# Mutational analysis of a nanobody designed against ThiS

The target was the thiamine biosynthesis protein ThiS from Xanthomonadaceae.

Target sequence: MKVEVSLFGAFRGHEPGDRVALTLPEGARVAELREALTQHAQVHWPAAGSALLKYSAFASQSDVLREADALPADGQMAVLPPVSGG

Starting nanobody, numbered sequentially rather than by an antibody scheme: EVQLVESGGGVVQPGGSLRLSCAASGFPLSTKFTYWYRQAAGIERELIASIILGRWIDYVDSVKGRFTISRDNSENTMYLQMNSLRAEDTGLYYCAALKNLRNPIDRSNYYWGQGTLVTVSS

Predicted complex (target, then binder):
């Protein structure tokens, strides 16, 4: 499945258009998206940026999603860095 | 119809405070990605604060610690409390709401208010 992740807060500026496109297995959940985005970021972003993904929230257009939640059918996601970083 | 109406702008001295309001109609603010932007003369609009889905809040570094975004769901109104104002904070302040996640950098993918002017006189 194709998923497009819009980047917010401290994640802005790492990708053209503040978006990244990822291909995930069908039926992927937020956990699989977090891992795929983390692997992408480890290659393309500064280390401080990729480290934040462990603690970040993932949202659809209408909801903040939990790790086990299915990804929305429209494939449109947002990643939100932690409100209070460690 | 969707409407955003800013108010609360004015002239203040450096070090002063203002509270801006953004009254929304046609959608609940709690269900949207919502923002404050500002535009100084001759410069592009810049993002200054976000409140996303009613609970994720972020600020750009230049306003962190001085500005506070908040929301009143019963009034469907978003606020920007601006403290310790400086001359560089002068500009036209807009509230905005993202229509959808497909094009988050495309300004046509946002609802915009008409803006409220803040002048910090040195």

The structures and binding effects described here, however plausible, were computed and not measured.

## 1. Tryptophan 56 to tyrosine and leucine 101 to proline

Introduced into the starting nanobody, these mutations were a large setback for predicted binding. Trp56, in the binder's CDR2 loop, had rested against target Leu80 and Val83 and hydrogen-bonded to the Pro81 backbone. Leu101, in CDR3, had contacted target Phe8, Gln61, Gln76, Met77 and Ala78, with backbone hydrogen bonds to Ser6, Arg19 and Gln61. Proline lacks an amide hydrogen and tyrosine cannot reproduce an indole, so either could have been responsible, but no reliable complex was obtained.

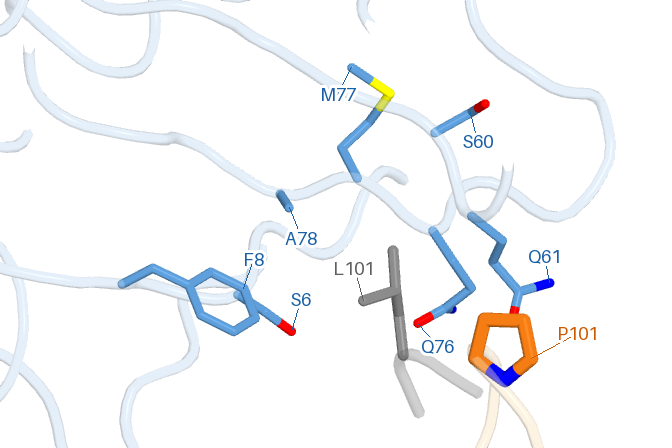
Leucine 101 to proline, overlaid on the earlier pose near target Phe8, Gln61 and Ala78, with the old side chain gray, the new one orange and target residues blue. These views use one predicted model apiece and draw its polar contacts as dashes; the text follows the consensus of the predictions, so the two can differ.

## 2. Leucine 98 to proline and proline 104 to isoleucine

This candidate was predicted to bind less avidly than the running best, still the starting design. In CDR3, Leu98 had made no persistent target contact, whereas Pro104 had leaned on target Arg19. The new contacts were uncertain, although adding one proline and removing another may have reshaped the loop.

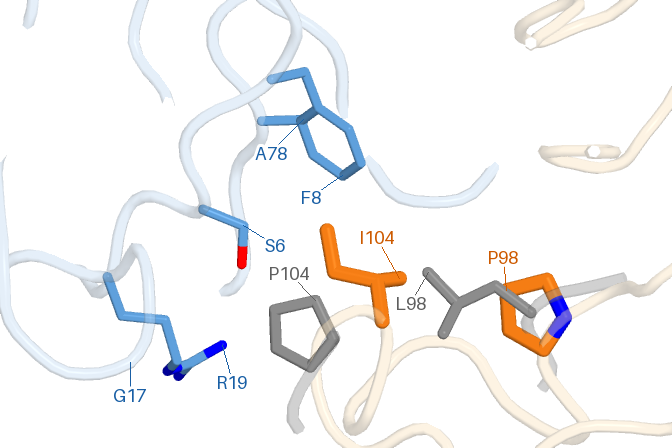
Proline 104 to isoleucine and leucine 98 to proline, overlaid on the earlier pose near target Ser6, Phe8 and Arg19.

## 3. Phenylalanine 33 to isoleucine and isoleucine 105 to threonine

The computed effect of this pair on affinity was detrimental. Phe33 of CDR1 had lain against target Phe8 and Ala78, and Ile105 of CDR3 against target Gly17 and Asp18. Both replacements offered less nonpolar surface, but the candidate could not be placed reliably and their effects were not separable here.

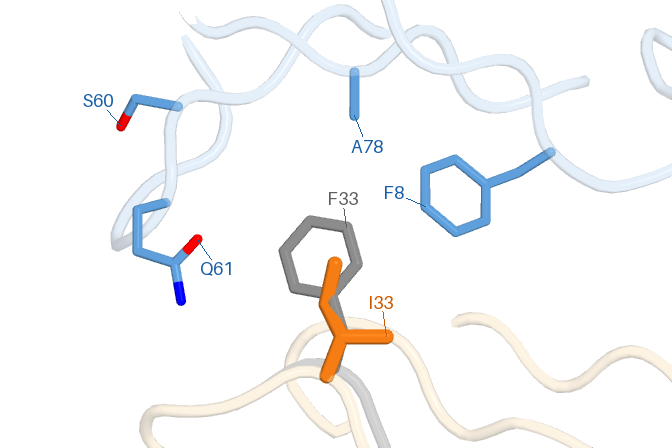
Phenylalanine 33 to isoleucine beside target Phe8, Ser60, Gln61 and Ala78.

## 4. Lysine 99 to tyrosine

Once this mutation was in the sequence, predicted affinity was lower. Lys99 of CDR3 had only grazed target Gln61, and the position of the tyrosine was uncertain, so the contacts did not explain the loss.

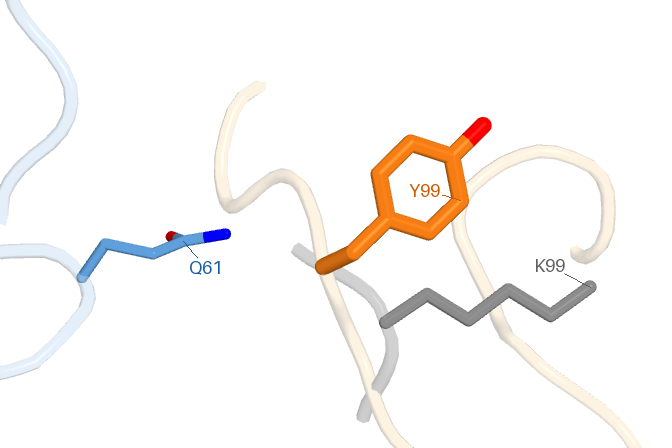
Lysine 99 to tyrosine beside target Gln61.

## 5. Isoleucine 52 to methionine and arginine 102 to aspartate

In this double mutant, modelled binding was greatly diminished. Binder Ile52 had contacted target Phe8 and Leu80, while binder Arg102 had rested on target Gln76 and hydrogen-bonded through its backbone to Arg19. No dependable pose emerged. A more flexible chain on the hydrophobic patch and a reversed charge in CDR3 were both possible causes.

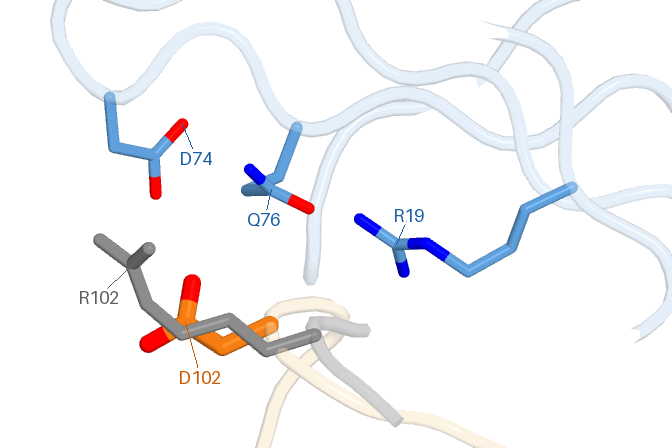
Arginine 102 to aspartate beside target Arg19, Asp74 and Gln76.

## 6. Leucine 101 to tryptophan

The predicted effect of this mutation on binding was negative. Binder Leu101 had been surrounded by target Phe8, Gln61 and the strand from Gln76 to Ala78. Although the new arrangement was unresolved, the result suggested that the much larger indole did not fit this site.

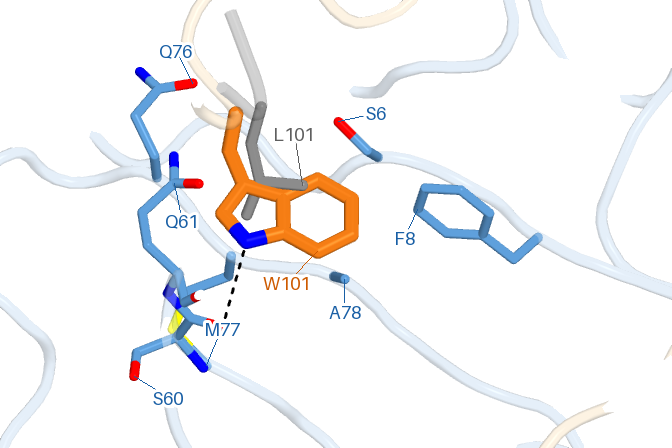
Leucine 101 to tryptophan among target Phe8, Gln61, Gln76, Met77 and Ala78.

## 7. Phenylalanine 33 to isoleucine

Introduced alone, this mutation was a setback for predicted binding. It was therefore sufficient to cause a loss without its partner from candidate 3. The complex was again uncertain, but a branched aliphatic chain probably could not replace a flat ring against target Phe8 and Ala78.

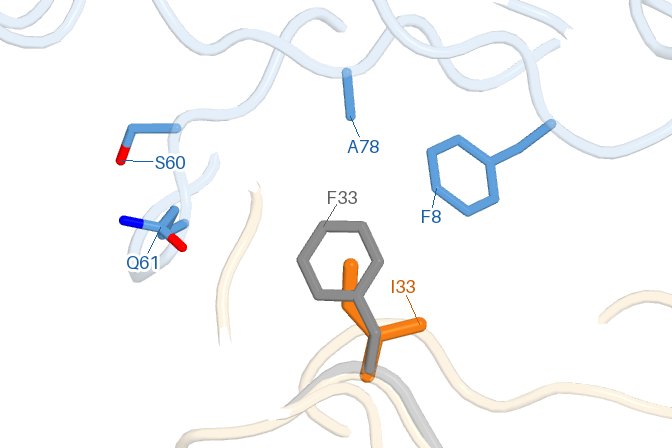
Phenylalanine 33 to isoleucine, overlaid on the earlier pose near target Phe8 and Ala78.

## 8. Arginine 55 to valine and asparagine 100 to arginine

This candidate was predicted to bind more avidly than the running best, and both mutations were carried forward. Before and after, binder positions 55 and 100 only brushed target Val64 and Gln61, respectively.

The contacts changed elsewhere. Binder Asp58 reached target Val83, binder Pro104 met target Ser6, and binder Asn103 hydrogen-bonded to target Arg19. The backbones of binder Leu101 and Arg102 released that arginine, and Arg102 also left target Gln76. The gain may thus have come from the loops settling differently, and neither mutation could be credited alone.

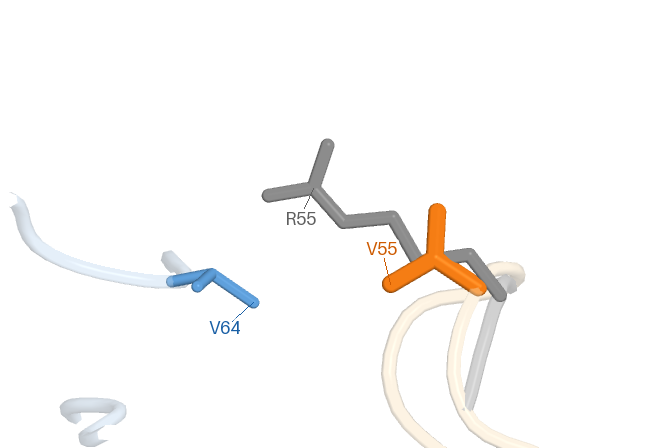
Arginine 55 to valine beside target Val64.

## 9. Threonine 31 to glutamate and aspartate 58 to leucine

For affinity, this pair was computed to be strongly detrimental. Binder Thr31 had made only marginal contact with target Gln61, and binder Asp58 had rested on target Val83. Leucine might seem the better partner for valine, but without a trustworthy pose its effect could not be distinguished from that of the new charge in CDR1.

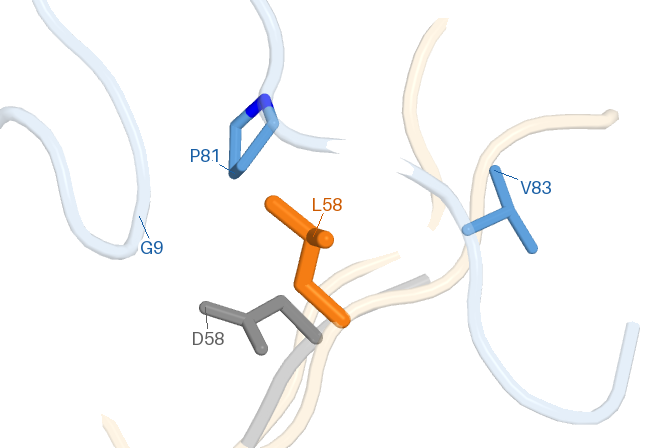
Aspartate 58 to leucine beside target Gly9, Pro81 and Val83.

## 10. Tryptophan 56 to methionine and leucine 101 to isoleucine

With both mutations in place, expected affinity was lower. Binder Met56 still touched target Leu80 and Val83, but lost the tryptophan's contacts with Phe8, Gly9 and Pro81, including the hydrogen bond. Binder Ile101 gained a backbone hydrogen bond to target Ser6 but no longer reached Phe8 or Ala78.

Binder Leu98 and Pro104 now contacted target Phe8, while binder Asp58 left target Val83. Hydrophobicity alone appeared insufficient, since methionine lacks the indole's breadth and donor group, and isoleucine branches closer to the backbone than leucine.

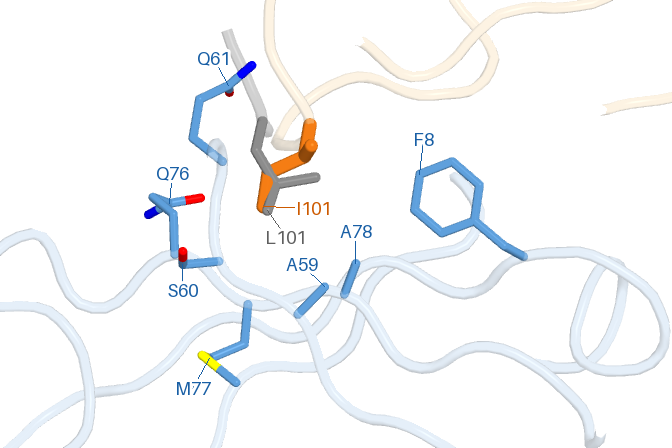
Leucine 101 to isoleucine among target Phe8, Gln61, Gln76, Met77 and Ala78.

## 11. Isoleucine 105 to leucine

This mutant showed diminished binding in the prediction. Leucine contacted target Gly17 and Asp18 just as isoleucine had, leaving the difference unexplained.

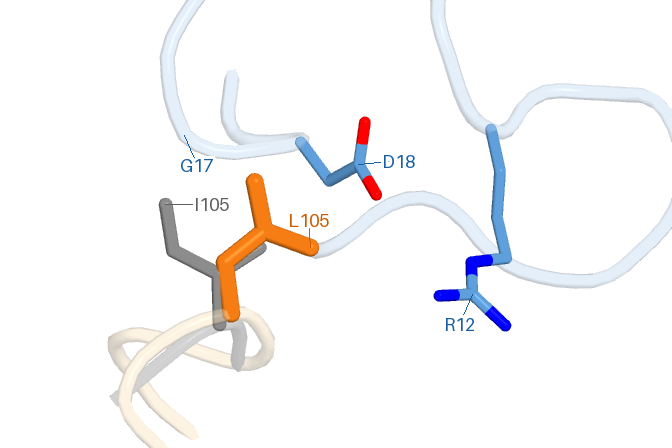
Isoleucine 105 to leucine beside target Arg12, Gly17 and Asp18.

## 12. Tryptophan 56 to tyrosine and aspartate 58 to isoleucine

The effect of these mutations on modelled binding was strongly negative. Both original CDR2 residues had contacted target Val83, and Trp56 had also spanned Phe8, Gly9, Leu80 and Pro81. No reliable complex was found. The tyrosine was shared with candidate 1, which pointed to loss of the indole, although that change was never isolated.

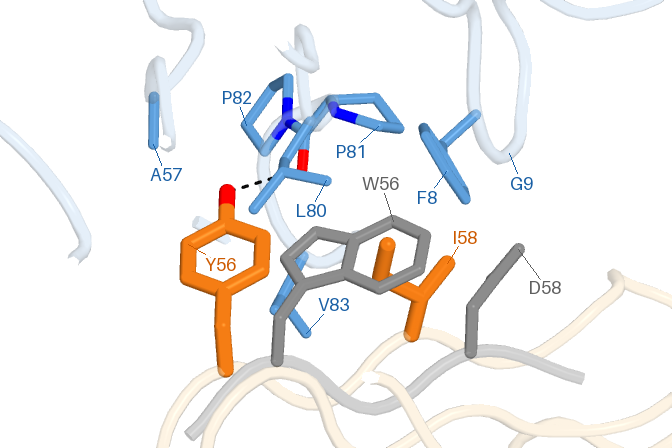
Tryptophan 56 to tyrosine and aspartate 58 to isoleucine beside target Phe8, Leu80, Pro81 and Val83.

## 13. Proline 104 to histidine

Introduced into the running best, this mutation improved predicted binding and was retained. Binder Pro104 had simply rested against target Ser6 and Asp18. Histidine kept those contacts, reached target Phe8, and hydrogen-bonded to Ser6 and the Leu7 backbone. The imidazole probably suited this strand because it combines a flat packing surface with polar nitrogens.

Elsewhere, binder Leu53 met target Val64 and binder Arg102 regained target Gln76. Binder Leu101 lost contact with target Ser60 but formed a backbone hydrogen bond to Ser6.

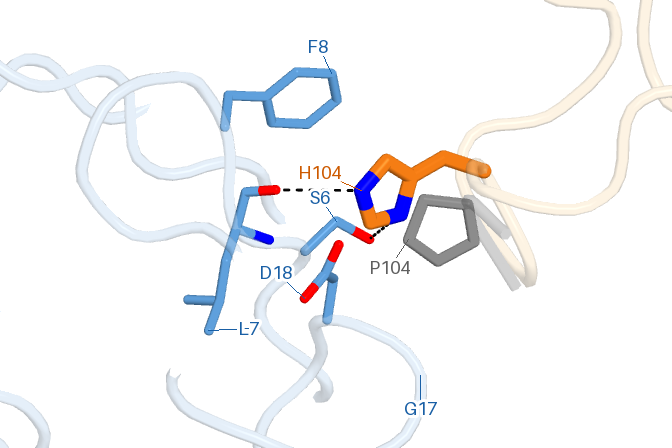
Proline 104 to histidine beside target Ser6, Leu7, Phe8 and Asp18.

## 14. Proline 28 to threonine and isoleucine 105 to threonine

This candidate was expected to bind about as well as the running best and was not adopted. Binder position 28 had no lasting target contact with either side chain. Binder Thr105 kept target Asp18 but lost Gly17, suggesting some tolerance for a smaller, more polar residue.

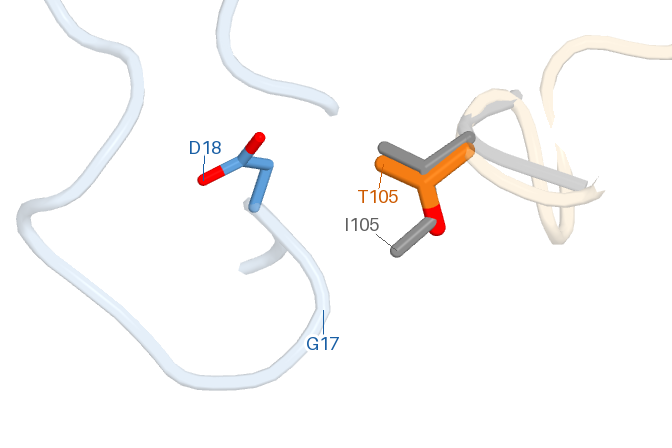
Isoleucine 105 to threonine beside target Gly17 and Asp18.

## 15. Phenylalanine 33 to threonine and arginine 100 to leucine

The predicted effect of this pair on affinity was severely detrimental. Threonine removed the ring that had met target Phe8 and Ala78, while leucine replaced an arginine at the fringe of target Gln61. The pose was uncertain. Candidate 7 made the missing ring a plausible cause, without excluding a contribution from position 100.

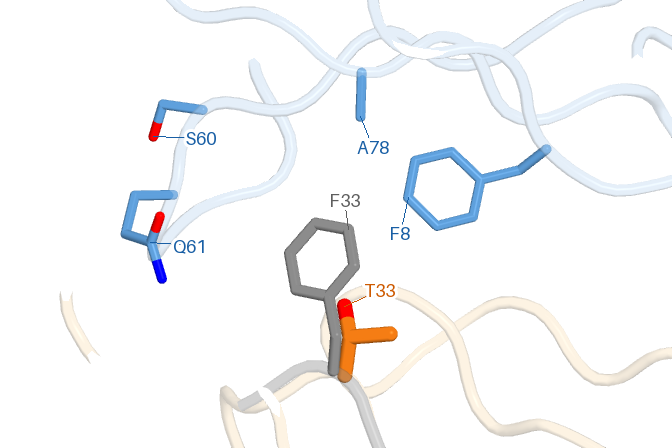
Phenylalanine 33 to threonine, overlaid on the earlier pose near target Phe8 and Ala78.

## 16. Phenylalanine 33 to histidine and tryptophan 56 to glutamine

Once these mutations were present, computed affinity was far lower. The original aromatics had together covered target Phe8, Gly9, Ala78, Leu80, Pro81 and Val83. The smaller, polar replacements could not be positioned confidently and presumably matched this largely nonpolar surface poorly.

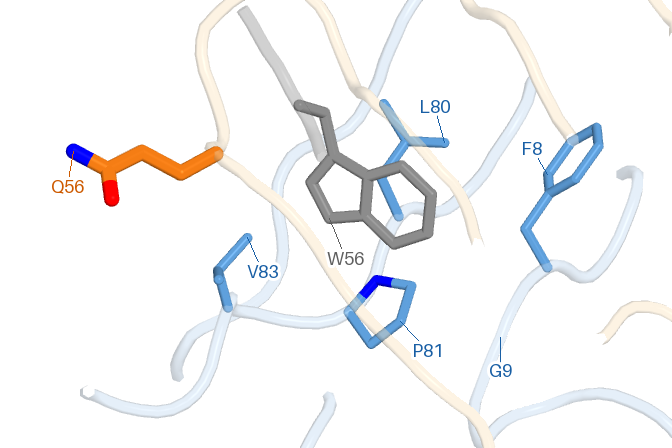
Tryptophan 56 to glutamine beside target Gly9, Leu80, Pro81 and Val83.

## 17. Phenylalanine 33 to tyrosine and isoleucine 105 to valine

In this mutant, predicted binding was roughly preserved, and the running best stood. Binder Tyr33 maintained contact with target Phe8 and Ala78, adding Gln61 and a hydrogen bond to the Ser60 backbone. Binder Val105 still met target Gly17 and Asp18. Keeping the six-membered ring appeared compatible with the site, although the added bond brought no net gain in this pair.

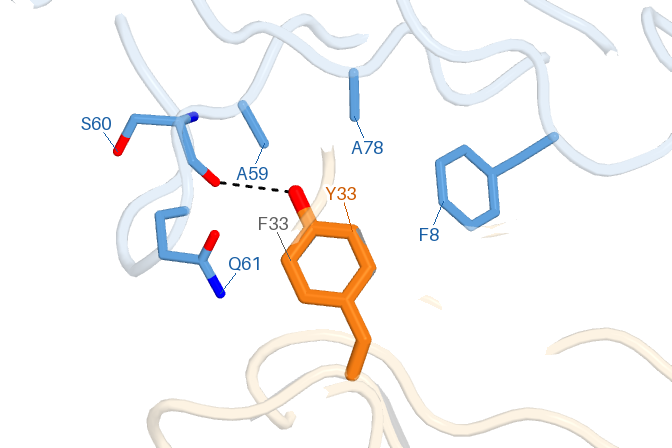
Phenylalanine 33 to tyrosine beside target Phe8, Ser60, Gln61 and Ala78.

## 18. Leucine 53 to asparagine and arginine 100 to methionine

The modelled effect of these mutations on binding was sharply negative. Binder Leu53 had lain along target Ser62, Asp63 and Val64, whereas binder Arg100 had scarcely reached target Gln61. With no dependable structure, the loss could have reflected poorer packing on that loop or removal of the arginine, which candidate 15 had also lacked.

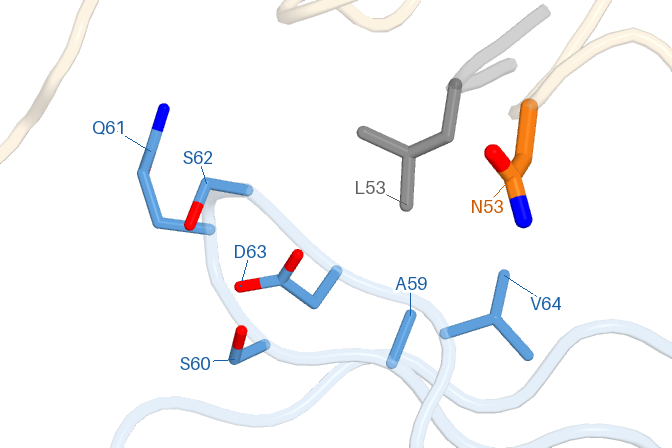
Leucine 53 to asparagine, overlaid on the earlier pose near target Ser62, Asp63 and Val64.

## 19. Proline 28 to threonine and tyrosine 110 to lysine

Introduced together, these mutations improved predicted binding, and both were kept. Neither binder position had a stable target contact before or after. Binder Leu101 regained target Ser60 and binder Leu53 lost target Val64, shifts that did not explain the gain. Thr28 had appeared in the neutral candidate 14, hinting at a role for Lys110, but neither was tested alone.

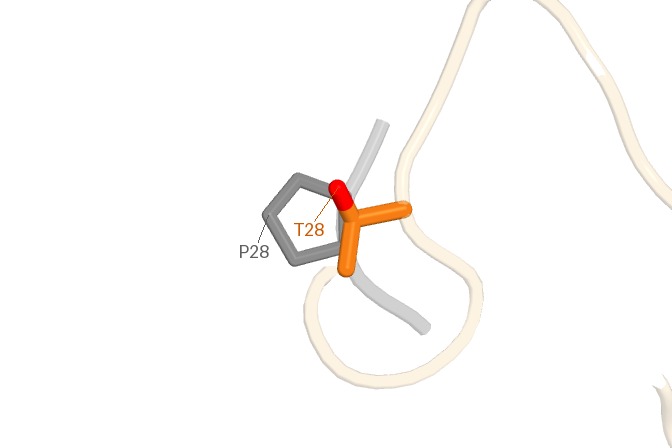
Proline 28 to threonine, with no target residue near enough to be drawn.

## The final design and the preferences of ThiS

Candidate 19 was the best overall, with predicted binding far better than that of the starting nanobody and a confidently modelled interface. It carried proline 28 to threonine, arginine 55 to valine, asparagine 100 to arginine, proline 104 to histidine and tyrosine 110 to lysine.

Final sequence: EVQLVESGGGVVQPGGSLRLSCAASGFTLSTKFTYWYRQAAGIERELIASIILGVWIDYVDSVKGRFTISRDNSENTMYLQMNSLRAEDTGLYYCAALKRLRNHIDRSNKYWGQGTLVTVSS

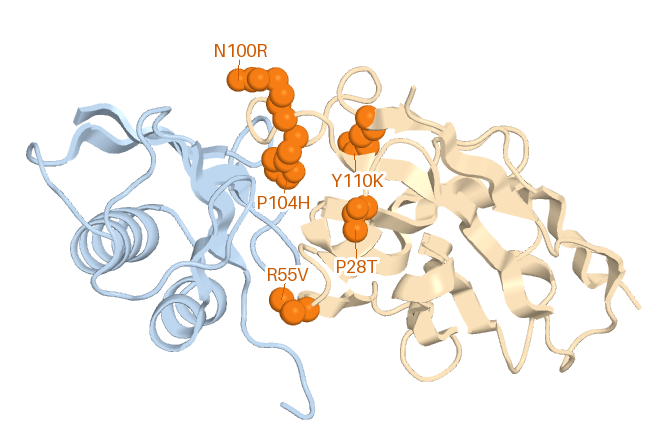
The final complex, with the target pale blue, the binder pale orange and side chains that differ from the start as orange spheres.

The predictions favored a hydrophobic cluster around target Phe8, formed by binder Phe33, Tyr35, Ile52, Trp56 and Leu101. Position 33 suited phenylalanine and apparently tolerated tyrosine. Tryptophan at 56 covered target Leu80 and Val83 while bonding to the Pro81 backbone, and leucine at 101 fitted between target Gln61 and Ala78.

Around this core, they favored histidine at binder position 104, which in the final model bonded to the backbones of target Leu7 and Asp18. A β-branched residue seemed preferable at 105. Binder Leu53 covered target Ser62 and Asp63, binder Arg102 formed a salt bridge with target Glu4, and binder Asn103 hydrogen-bonded to target Arg19. The peripheral pairs Val55 with Arg100 and Thr28 with Lys110 were also favored, probably through indirect effects.

Single mutations argued against isoleucine at binder position 33, tyrosine at 99, tryptophan at 101 and leucine at 105. On the less certain evidence of paired mutations, the predictions also disfavored new prolines in CDR3, aspartate at 102, small polar residues at 33 or 53, and replacement of Trp56, Asp58 or Arg100.